Designing an antibody Fv against a Clostridium helix-turn-helix protein

Our target is a helix-turn-helix protein from Clostridium: MSKIREIRIKSQLDTESACNKLGISKSMLYKIETGYRQPSKTLILKMSQLYQCTIEEIYKILGLVN

We start from this Fv: VH: QVQLVQSGAEVKKPGSSVKVSCKASGGSISSYLISWVRQAPGQGLEWMGWIYHKFDLINYAQKFQGRVIITADESSNTAYMELNSLKSEDTAVYYCAKLDYYSSYRSSGGYTYYLRIWGQGTMVTVSS VL: DIVLTQTPLSLPVSLGDQASISCRSSQSLLYNNGNNNLHWYLQKPGQSPKLLIYKASNRDSGVPDRFSGSGSGTDFTLKISRVEAEDLGVYFCSQTGEDLRITFGAGTKLELK

Predicted starting complex, target first:
């Protein structure tokens, strides 16, 4: 299970709820959570607020910074 | 120990621009999420936008989109807010403020951002 | 955009009074993890705003215990148990919402009768 997917589950958000709140498809959420696609800057901000994580944490979890 | 020190008061003519500076100490401006908030005389607080220079992230309030430019310069450790096409309604005190968060894995709760450290404010007066 | 409505806009008091300020949000500020993204600031005359309360009920460092925040979802309250002269000024509620976009209530001026 990817770290970003674990954070979504800890935020008590199922796939449908997360997609609705983030404004993305289930396919896009899957690609982001498996590392197949990188989220946009706007989506990172929405994930930070929705998952109640800092912007830096989201970048680290997604492997976009060391 | 983080401090934000702003540039001095300015008097401007309608139609001109102003660029307010916000110099950080106690850390690197690039690592800070710096927000700009203004307050017209006798009025409330109005968020204008923020910059997170480290990640090249910038966000503007809808009202100021197209008129405001927020930047940061790592070498001078300074953030800037430029407001273009000034009107008398833009007369206000302009604040920079650092968004901060509470980090604790011992509490049941995540992280959220709030404006904890504020600059002293910069009065900008727009008059003919 | 999330609208925050504060009541009252002006609150005349005598020193030693109990004071209560309300903030109502147009949308729920309660996240699934139990956090409310609602914060309170005090702006004393001639000064920058200062954080008092974060996440609805948590006092910032150095804030006296006579200040307490409560509420959840859309309805929030700031209480001052015994008003002191240093408490006079304008109180703002604020939220940090989607995309870290920030909105403020209009403010409540706490002033002497």
């Amino acid at each position: 299970m990817s770290k970003i997917r674990e954070i979504r589950i800890k935020s008590q958000l199922d796939t449908e709820s997360a997609c609705n709140k983030l404004g993305i498809s289930k396919s896009m959420l899957y690609k982001i959570e498996t590392g197949y696609r990188q989220p946009s800057k706007t989506l990172i901000l929405k994930m930070s607020q929705l998952y109640q994580c800092t912007i830096e944490e989201i970048y680290k979890i997604l492997g976009l910074v060391n | 120990q983080v401090q934000l020190v702003q540039s001095g008061a300015e008097v401007k003519k309608p139609g001109s621009s102003v660029k307010v500076s916000c110099k950080a100490s106690g850390g690197s401006i690039s690592s800070y999420l710096i927000s700009w908030v203004r307050q017209a005389p006798g009025q409330g607080l109005e968020w204008m936008g923020w910059i997170y220079h480290k990640f090249d992230l910038i966000n503007y309030a809808q009202k100021f989109q197209g008129r405001v430019i927020i930047t940061a310069d790592e070498s001078s450790n300074t953030a800037y807010m430029e407001l273009n096409s000034l009107k008398s309604e833009d007369t206000a005190v302009y604040y920079c403020a650092k968004l901060d968060y509470y980090s604790s894995y011992r509490s049941s709760g995540g992280y959220t951002y709030y404006l904890r450290i504020w600059g002293q404010g910069t009065m900008v007066t727009v008059s003919s | 955009d999330i609208v925050l409505t504060q009541t009252p806009l002006s609150l005349p008091v005598s020193l030693g009074d109990q004071a209560s300020i309300s903030c109502r949000s147009s949308q729920s500020l309660l996240y699934n993890n139990g956090n409310n993204n609602l914060h309170w600031y005090l702006q004393k005359p001639g000064q920058s705003p200062k954080l008092l309360i974060y996440k609805a009920s948590n006092r910032d460092s150095g804030v006296p215990d006579r200040f307490s925040g409560s509420g959840s979802g859309t309805d929030f309250t700031l209480k001052i148990s015994r008003v002191e002269a240093e408490d006079l000024g304008v109180y703002f509620c604020s939220q940090t919402g989607e995309d870290l976009r920030i909105t403020f209530g209009a403010g409540t001026k706490l002033e002497l009768k």

Every structure and binding outcome here is computed, not measured.

We first check VH F55W in silico, and it looks like a downgrade. (Numbering is sequential along each chain, and residues without VH or VL are the target's.) In CDR-H2, the phenylalanine lies against I55, E56, Y59 and V65. Tryptophan hydrogen-bonds to E56 and reaches N66 but leaves I55, perhaps because its larger ring fits less well. The starting design remains the parent, our best so far.

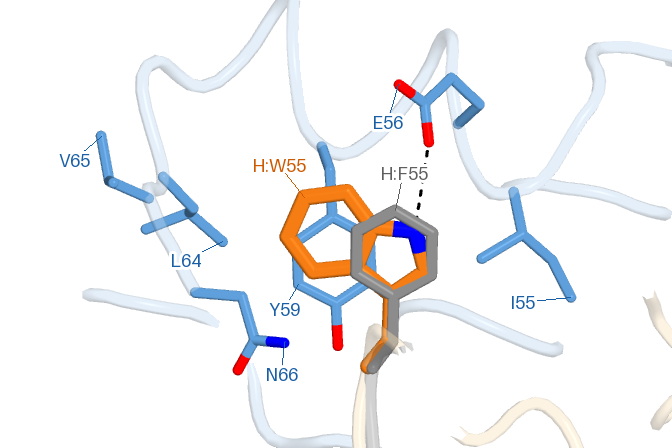
VH F55W, with the old side chain gray, the new one orange, and target residues including I55, E56 and Y59 blue. The close-ups each come from a single predicted structure, whose polar contacts are dashed; the discussion ignores those that don't recur across predictions.

Next, VH Y52R with VH Y105A is predicted to be very unfavorable for binding. VH Y52 rests on I55, while VH Y105 has no lasting contact. Putting a charge against isoleucine may be the problem, but the variant cannot be placed reliably, so its contacts are unknown.

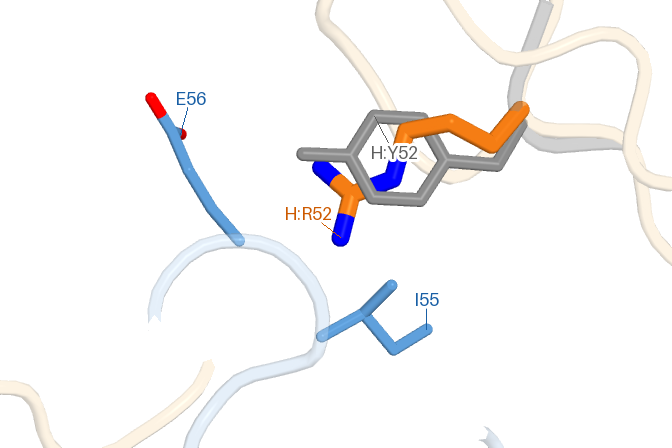
VH Y52R laid onto the parent's pose, near target I55 and E56.

The model suggests that VH K54R, VH Y111H, VL N32F and VL T96Y together leave affinity higher than before. In CDR-L1, VL F32 trades hydrogen bonds to the S11 and Q12 backbone for packing across K10, S11, Y51 and Q52. VH R54 keeps the E56 salt bridge, VH H111 adds a hydrogen bond to E57, and VL Y96 loses a backbone hydrogen bond to Q49. Burying the phenyl ring plausibly helps, though no substitution is isolated. All four go forward.

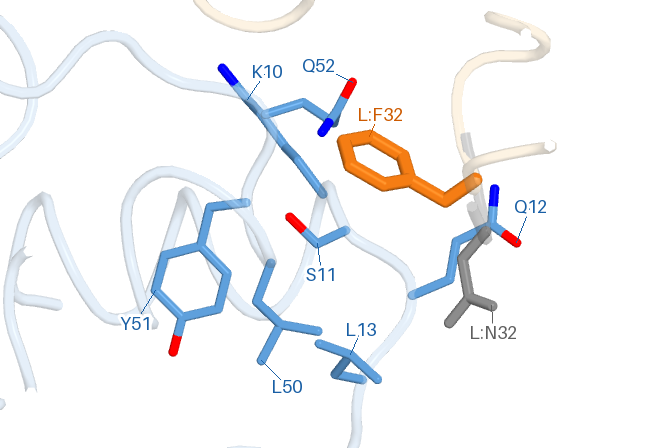
VL N32F beside target K10, S11, Y51 and Q52.

In this new parent, VL F32M with VL L100F reduces predicted binding. Methionine leaves the ring's patch for L13, while VL F100 in CDR-L3 keeps I55 and adds L45 and S48. Any gain there apparently falls short, and we drop both.

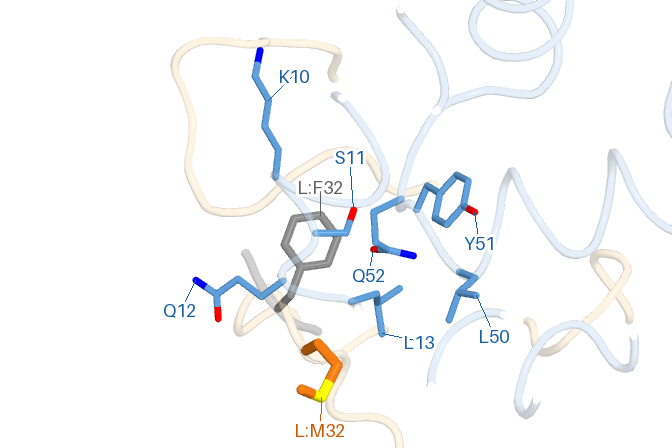
VL F32M near target K10, L13, Y51 and Q52.

With VH L57I and VH H111Y, the modelled complex is likely tighter than the parent's. VH I57 keeps K41 and exchanges I55 for L45 and Y59, so its branching may suit this hydrophobic surface better. The restored tyrosine in CDR-H3 loses the backbone bond to Q52, but keeps the E57 hydrogen bond and spreads over C53, T54 and E57. We carry both forward.

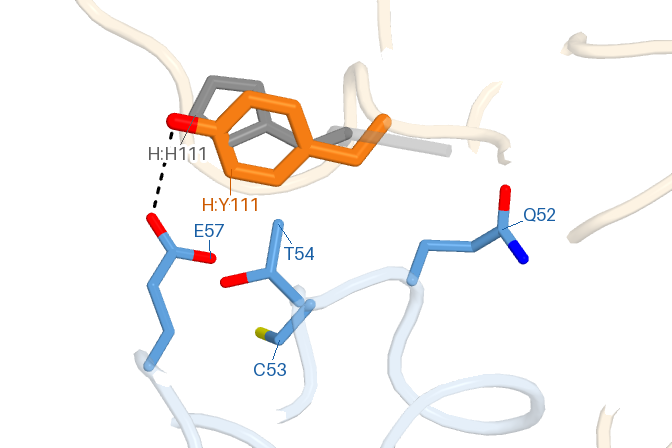
VH H111Y alongside target Q52, C53, T54 and E57.

Now, when it comes to VH W50V with VH F55R, predicted binding gets much worse. The small valine loses tryptophan's contact with L45. Arginine forms a salt bridge with E56 and stays on Y59, but leaves I55. A new charge pair seems poor compensation for two aromatic rings.

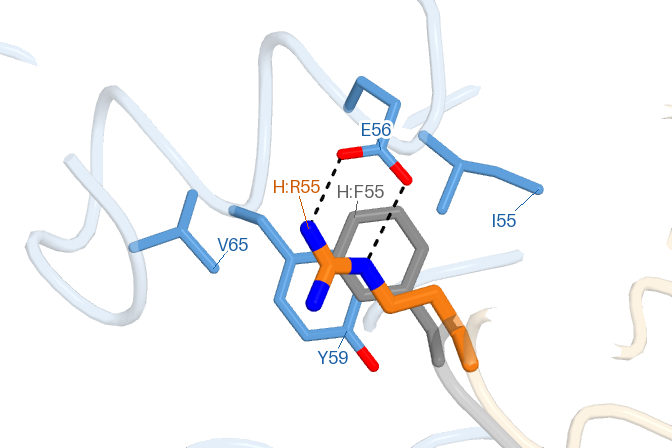
VH F55R near target I55, E56, Y59 and V65.

Checked in silico, VH F55Y with VL F32N looks like a step down. Tyrosine gains an E56 hydrogen bond and V65 but loses I55, and asparagine retreats to Q12. Both trade packing for hydrogen bonds, which may gain little when water is a competing partner.

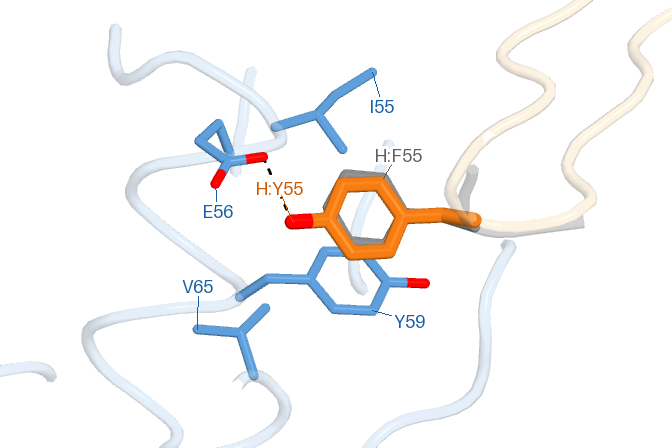
VH F55Y beside target I55, E56, Y59 and V65.

The pair VH Y101F and VL F32Y is computed to be unfavorable. VH F101 still sits on T54, and VL Y32 keeps the ring's partners while adding a hydrogen bond to the Y51 backbone. These contacts don't explain the loss.

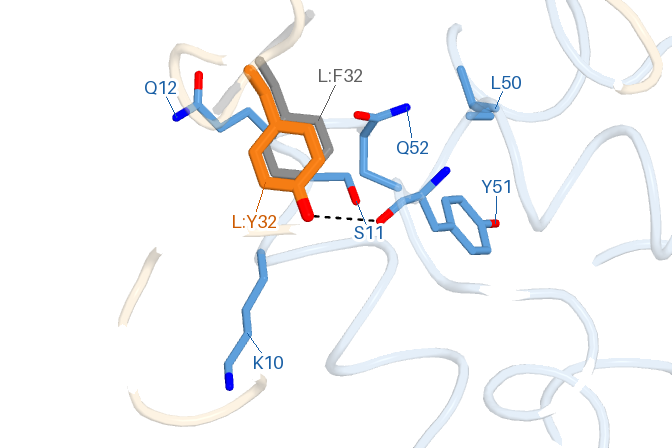
VL F32Y against target K10, S11, Y51 and Q52.

For VL N37Q with VL G97H, the model suggests lower affinity than before. Glutamine hydrogen-bonds to Q52 just as asparagine does, and VL H97 makes a backbone hydrogen bond to Q49, which glycine only grazes. Again the contacts offer no clear cause, and the parent stays.

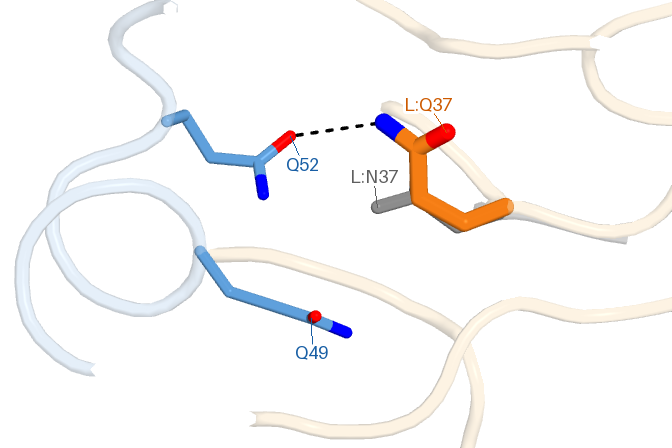
VL N37Q near target Q49 and Q52.

In this binder, VL F32M alone sharply reduces predicted binding. Packing on K10, S11, Y51 and Q52 gives way to contact with just L13. This round isolates the position, and it suggests that being hydrophobic is not enough: a flat, rigid ring covers this patch as a flexible chain does not.

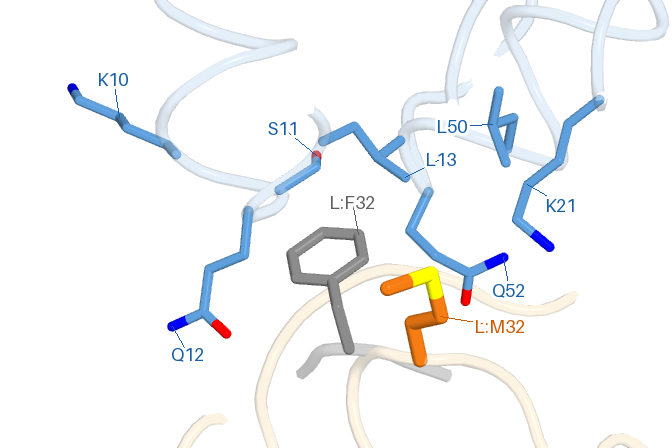
VL F32M among target K10, S11, L13 and Q52.

The modelled complex bearing VH L33I, VH R54D, VL F32N and VL Y96M is likely looser than the parent's. Aspartate gives up the salt bridge to E56, whose charge it shares, and asparagine swaps ring packing for bonds to the S11 and Q12 backbone. Either could be responsible. VH I33 still only brushes I55, and VL M96 preserves a backbone bond to Q49.

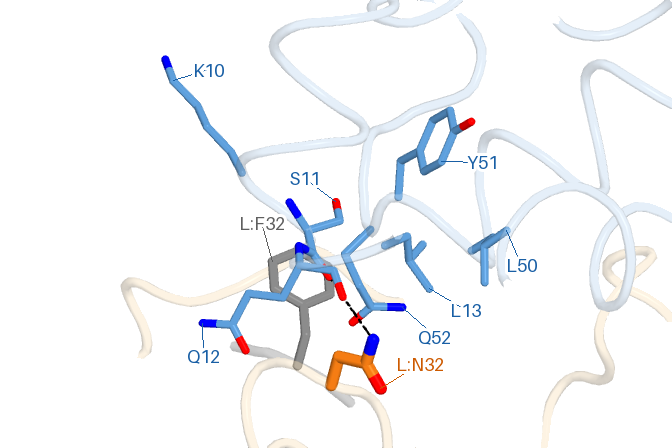
VL F32N beside target S11, Q12, Y51 and Q52.

As for VH R106S with VL F32N, predicted binding gets worse. VH position 106 has no stable partner either way, while the asparagine merely skims S11, Q12 and L13. The missing ring is the likelier cause.

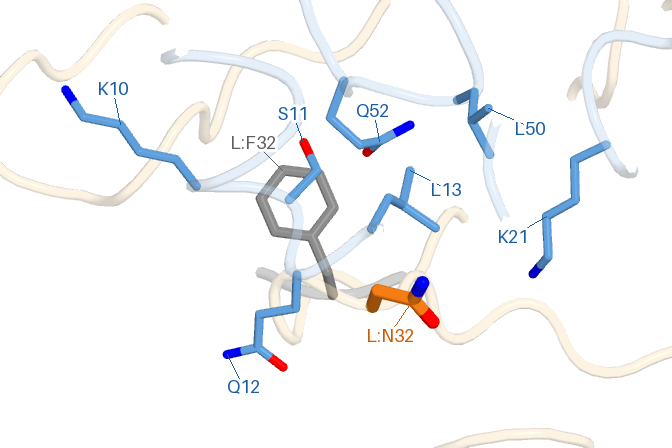
VL F32N near target S11, Q12 and L13.

We check VL L100I in silico, and it looks like an upgrade. Leucine contacts Q49 and I55, whereas isoleucine settles on L45 and K46. Elsewhere, VH N59 picks up L45 and VH F55 picks up V65. The two side chains are the same size, so the gain probably comes from shape, with a branch nearer the backbone fitting this helix better. This becomes the parent.

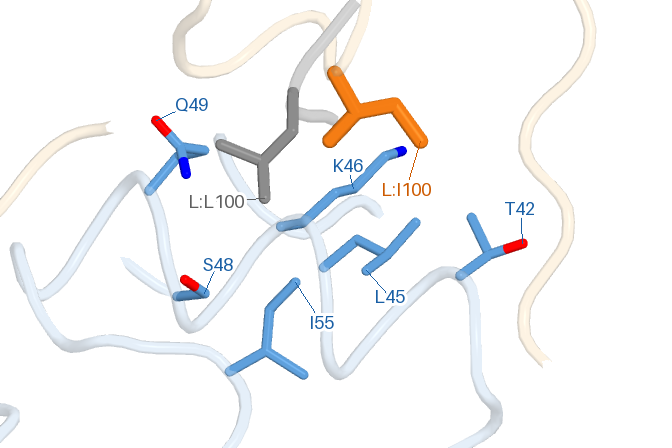
VL L100I by target L45, K46, Q49 and I55.

VH H53P with VH Y102S is predicted to be neutral for binding. Neither position engages the target steadily, before or after, which may be why such different side chains are tolerated. VH F55 regains I55 without evident benefit, and we keep the parent.

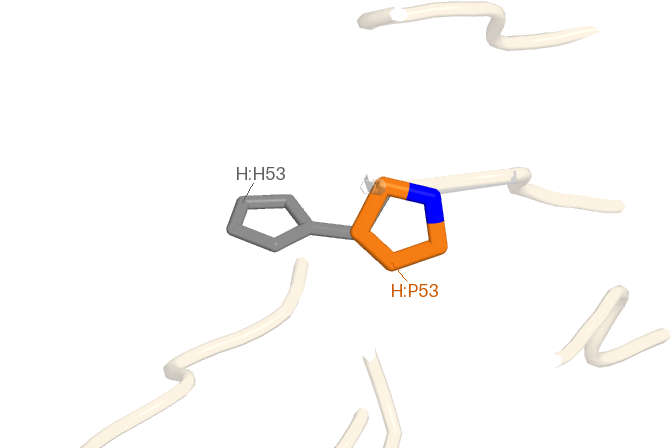
VH H53P, with no target residue close enough to draw.

Taking VH F55Y, VH Y101T, VL N33T and VL G97L together, the model suggests far lower affinity. VH Y55 adds an E56 hydrogen bond, VH T101 stays on T54, and VL L97 still hardly meets Q49. But VL T33 loses the hydrogen bond to Q52. VH Y111 also loses its backbone bond to Q52, present again in this parent, and VH Y113 comes off T54. A weakened hold on that loop may explain the drop.

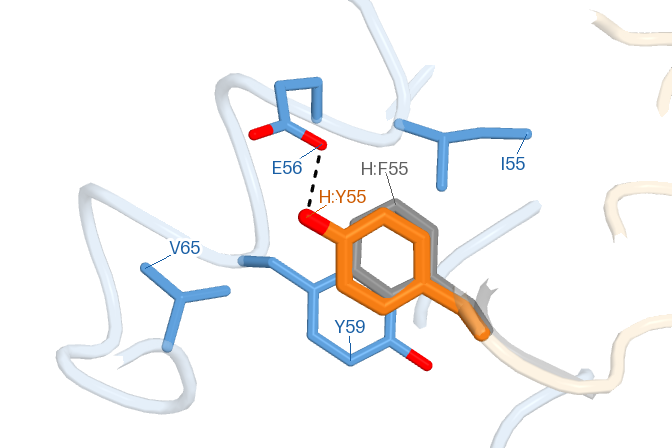
VH F55Y near target I55, E56, Y59 and V65.

In the same parent, combining VH R54H, VH G109S, VL F32L and VL E98Q greatly reduces predicted binding. Histidine loses the salt bridge to E56, glutamine loses the one to K21, and leucine abandons the ring's patch for L13. VH position 109 stays at the fringe of Q52. Lost charge pairing and lost packing probably add up.

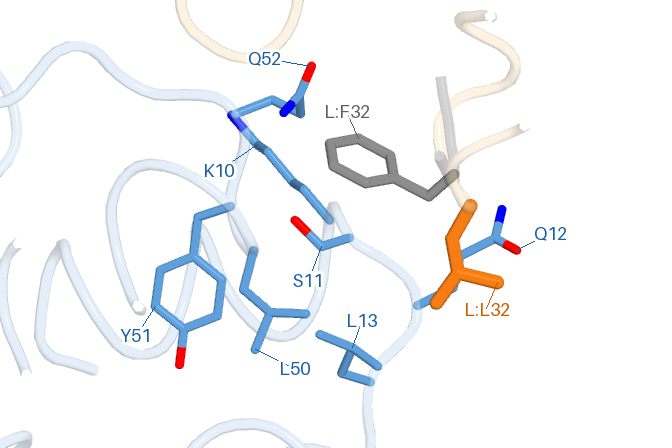
VL F32L among target K10, L13, Y51 and Q52.

With VH Y52L, VH N59L, VL Y31W and VL I100L, the modelled complex is likely much looser. VH L52 retains I55, and VL W31 adds Q49 and L50 to its Q52 contact. However, VH L59 loses L45, VL L100 shifts from L45 and K46 back to Q49 and I55, and the salt bridge from VL E98 to K21 disappears. That fits the earlier preference for isoleucine, though the blame may be shared.

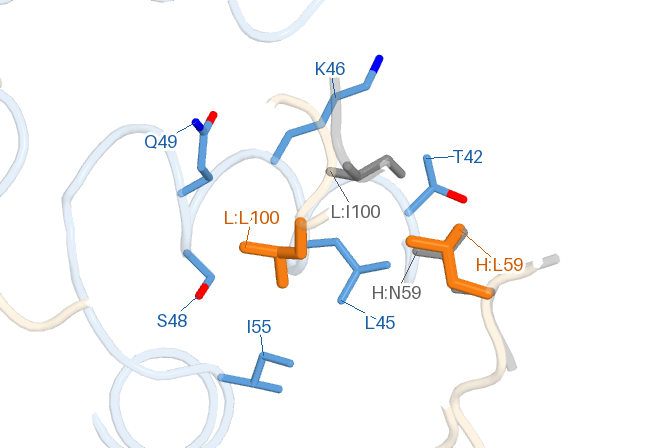
VL I100L and VH N59L around target L45, K46, Q49 and I55.

Now, with VH Y105S and VH R106S, predicted binding stays about where it was. These CDR-H3 positions make no persistent target contact with either large or small side chains, so there is presumably little to lose. The parent is unchanged.

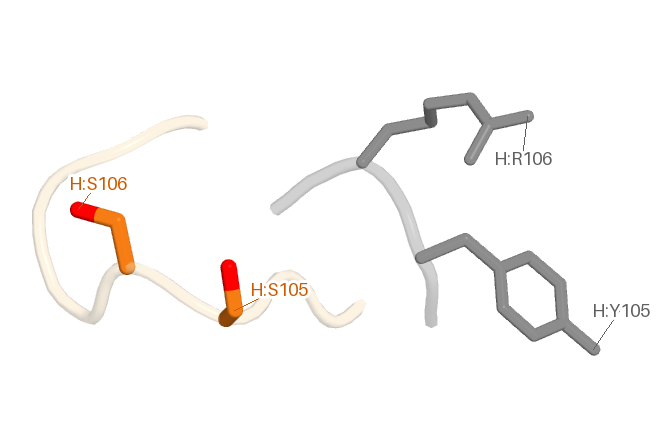
VH Y105S and VH R106S, with the parent laid onto the new pose and no target residue close enough to draw.

The best design overall carries VH K54R, VH L57I, VL N32F, VL T96Y and VL L100I. It is predicted to bind far better than the start, with a confidently modelled interface. Here is its sequence: VH: QVQLVQSGAEVKKPGSSVKVSCKASGGSISSYLISWVRQAPGQGLEWMGWIYHRFDIINYAQKFQGRVIITADESSNTAYMELNSLKSEDTAVYYCAKLDYYSSYRSSGGYTYYLRIWGQGTMVTVSS VL: DIVLTQTPLSLPVSLGDQASISCRSSQSLLYFNGNNNLHWYLQKPGQSPKLLIYKASNRDSGVPDRFSGSGSGTDFTLKISRVEAEDLGVYFCSQYGEDIRITFGAGTKLELK

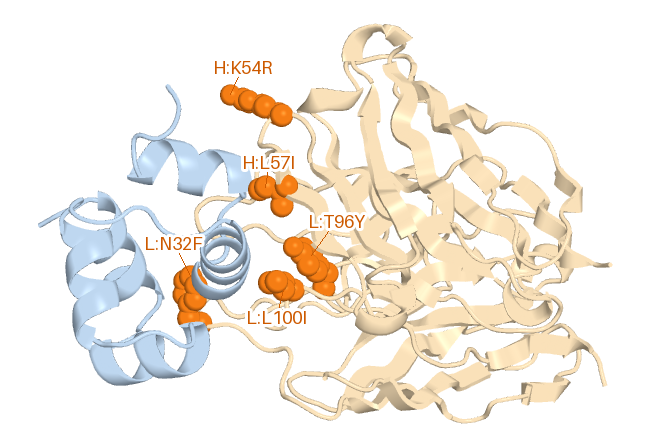
The whole final complex, with the target pale blue, the binder pale orange and side chains that differ from the start as orange spheres.

So what does this target want? The predictions most clearly favor phenylalanine at VL 32, spread over K10, S11, Q12, Y51 and Q52, and isoleucine at VL 100, against L45 and K46. On the surface formed by L45, I55 and Y59, they favor phenylalanine at VH 55 and, on evidence from combined substitutions, aromatics at VH 50 and VH 52 and isoleucine at VH 57.

Around that packing, the favored design pairs charges: VH R54 with E56, VL E98 with K21, and the untested VH D56 with K41. It holds the Q52 to T54 loop through hydrogen bonds from VL N33 and the VH Y111 backbone, with tyrosines at VH 101, VH 111 and VH 113 on T54.

The predictions argue against replacing either phenylalanine, even for an extra hydrogen bond, and against combinations that break the salt bridges or the bonds to Q52. Substitutions at VH 53, VH 102, VH 105 and VH 106, which lack stable target contacts, can be tolerated but bring no predicted gain.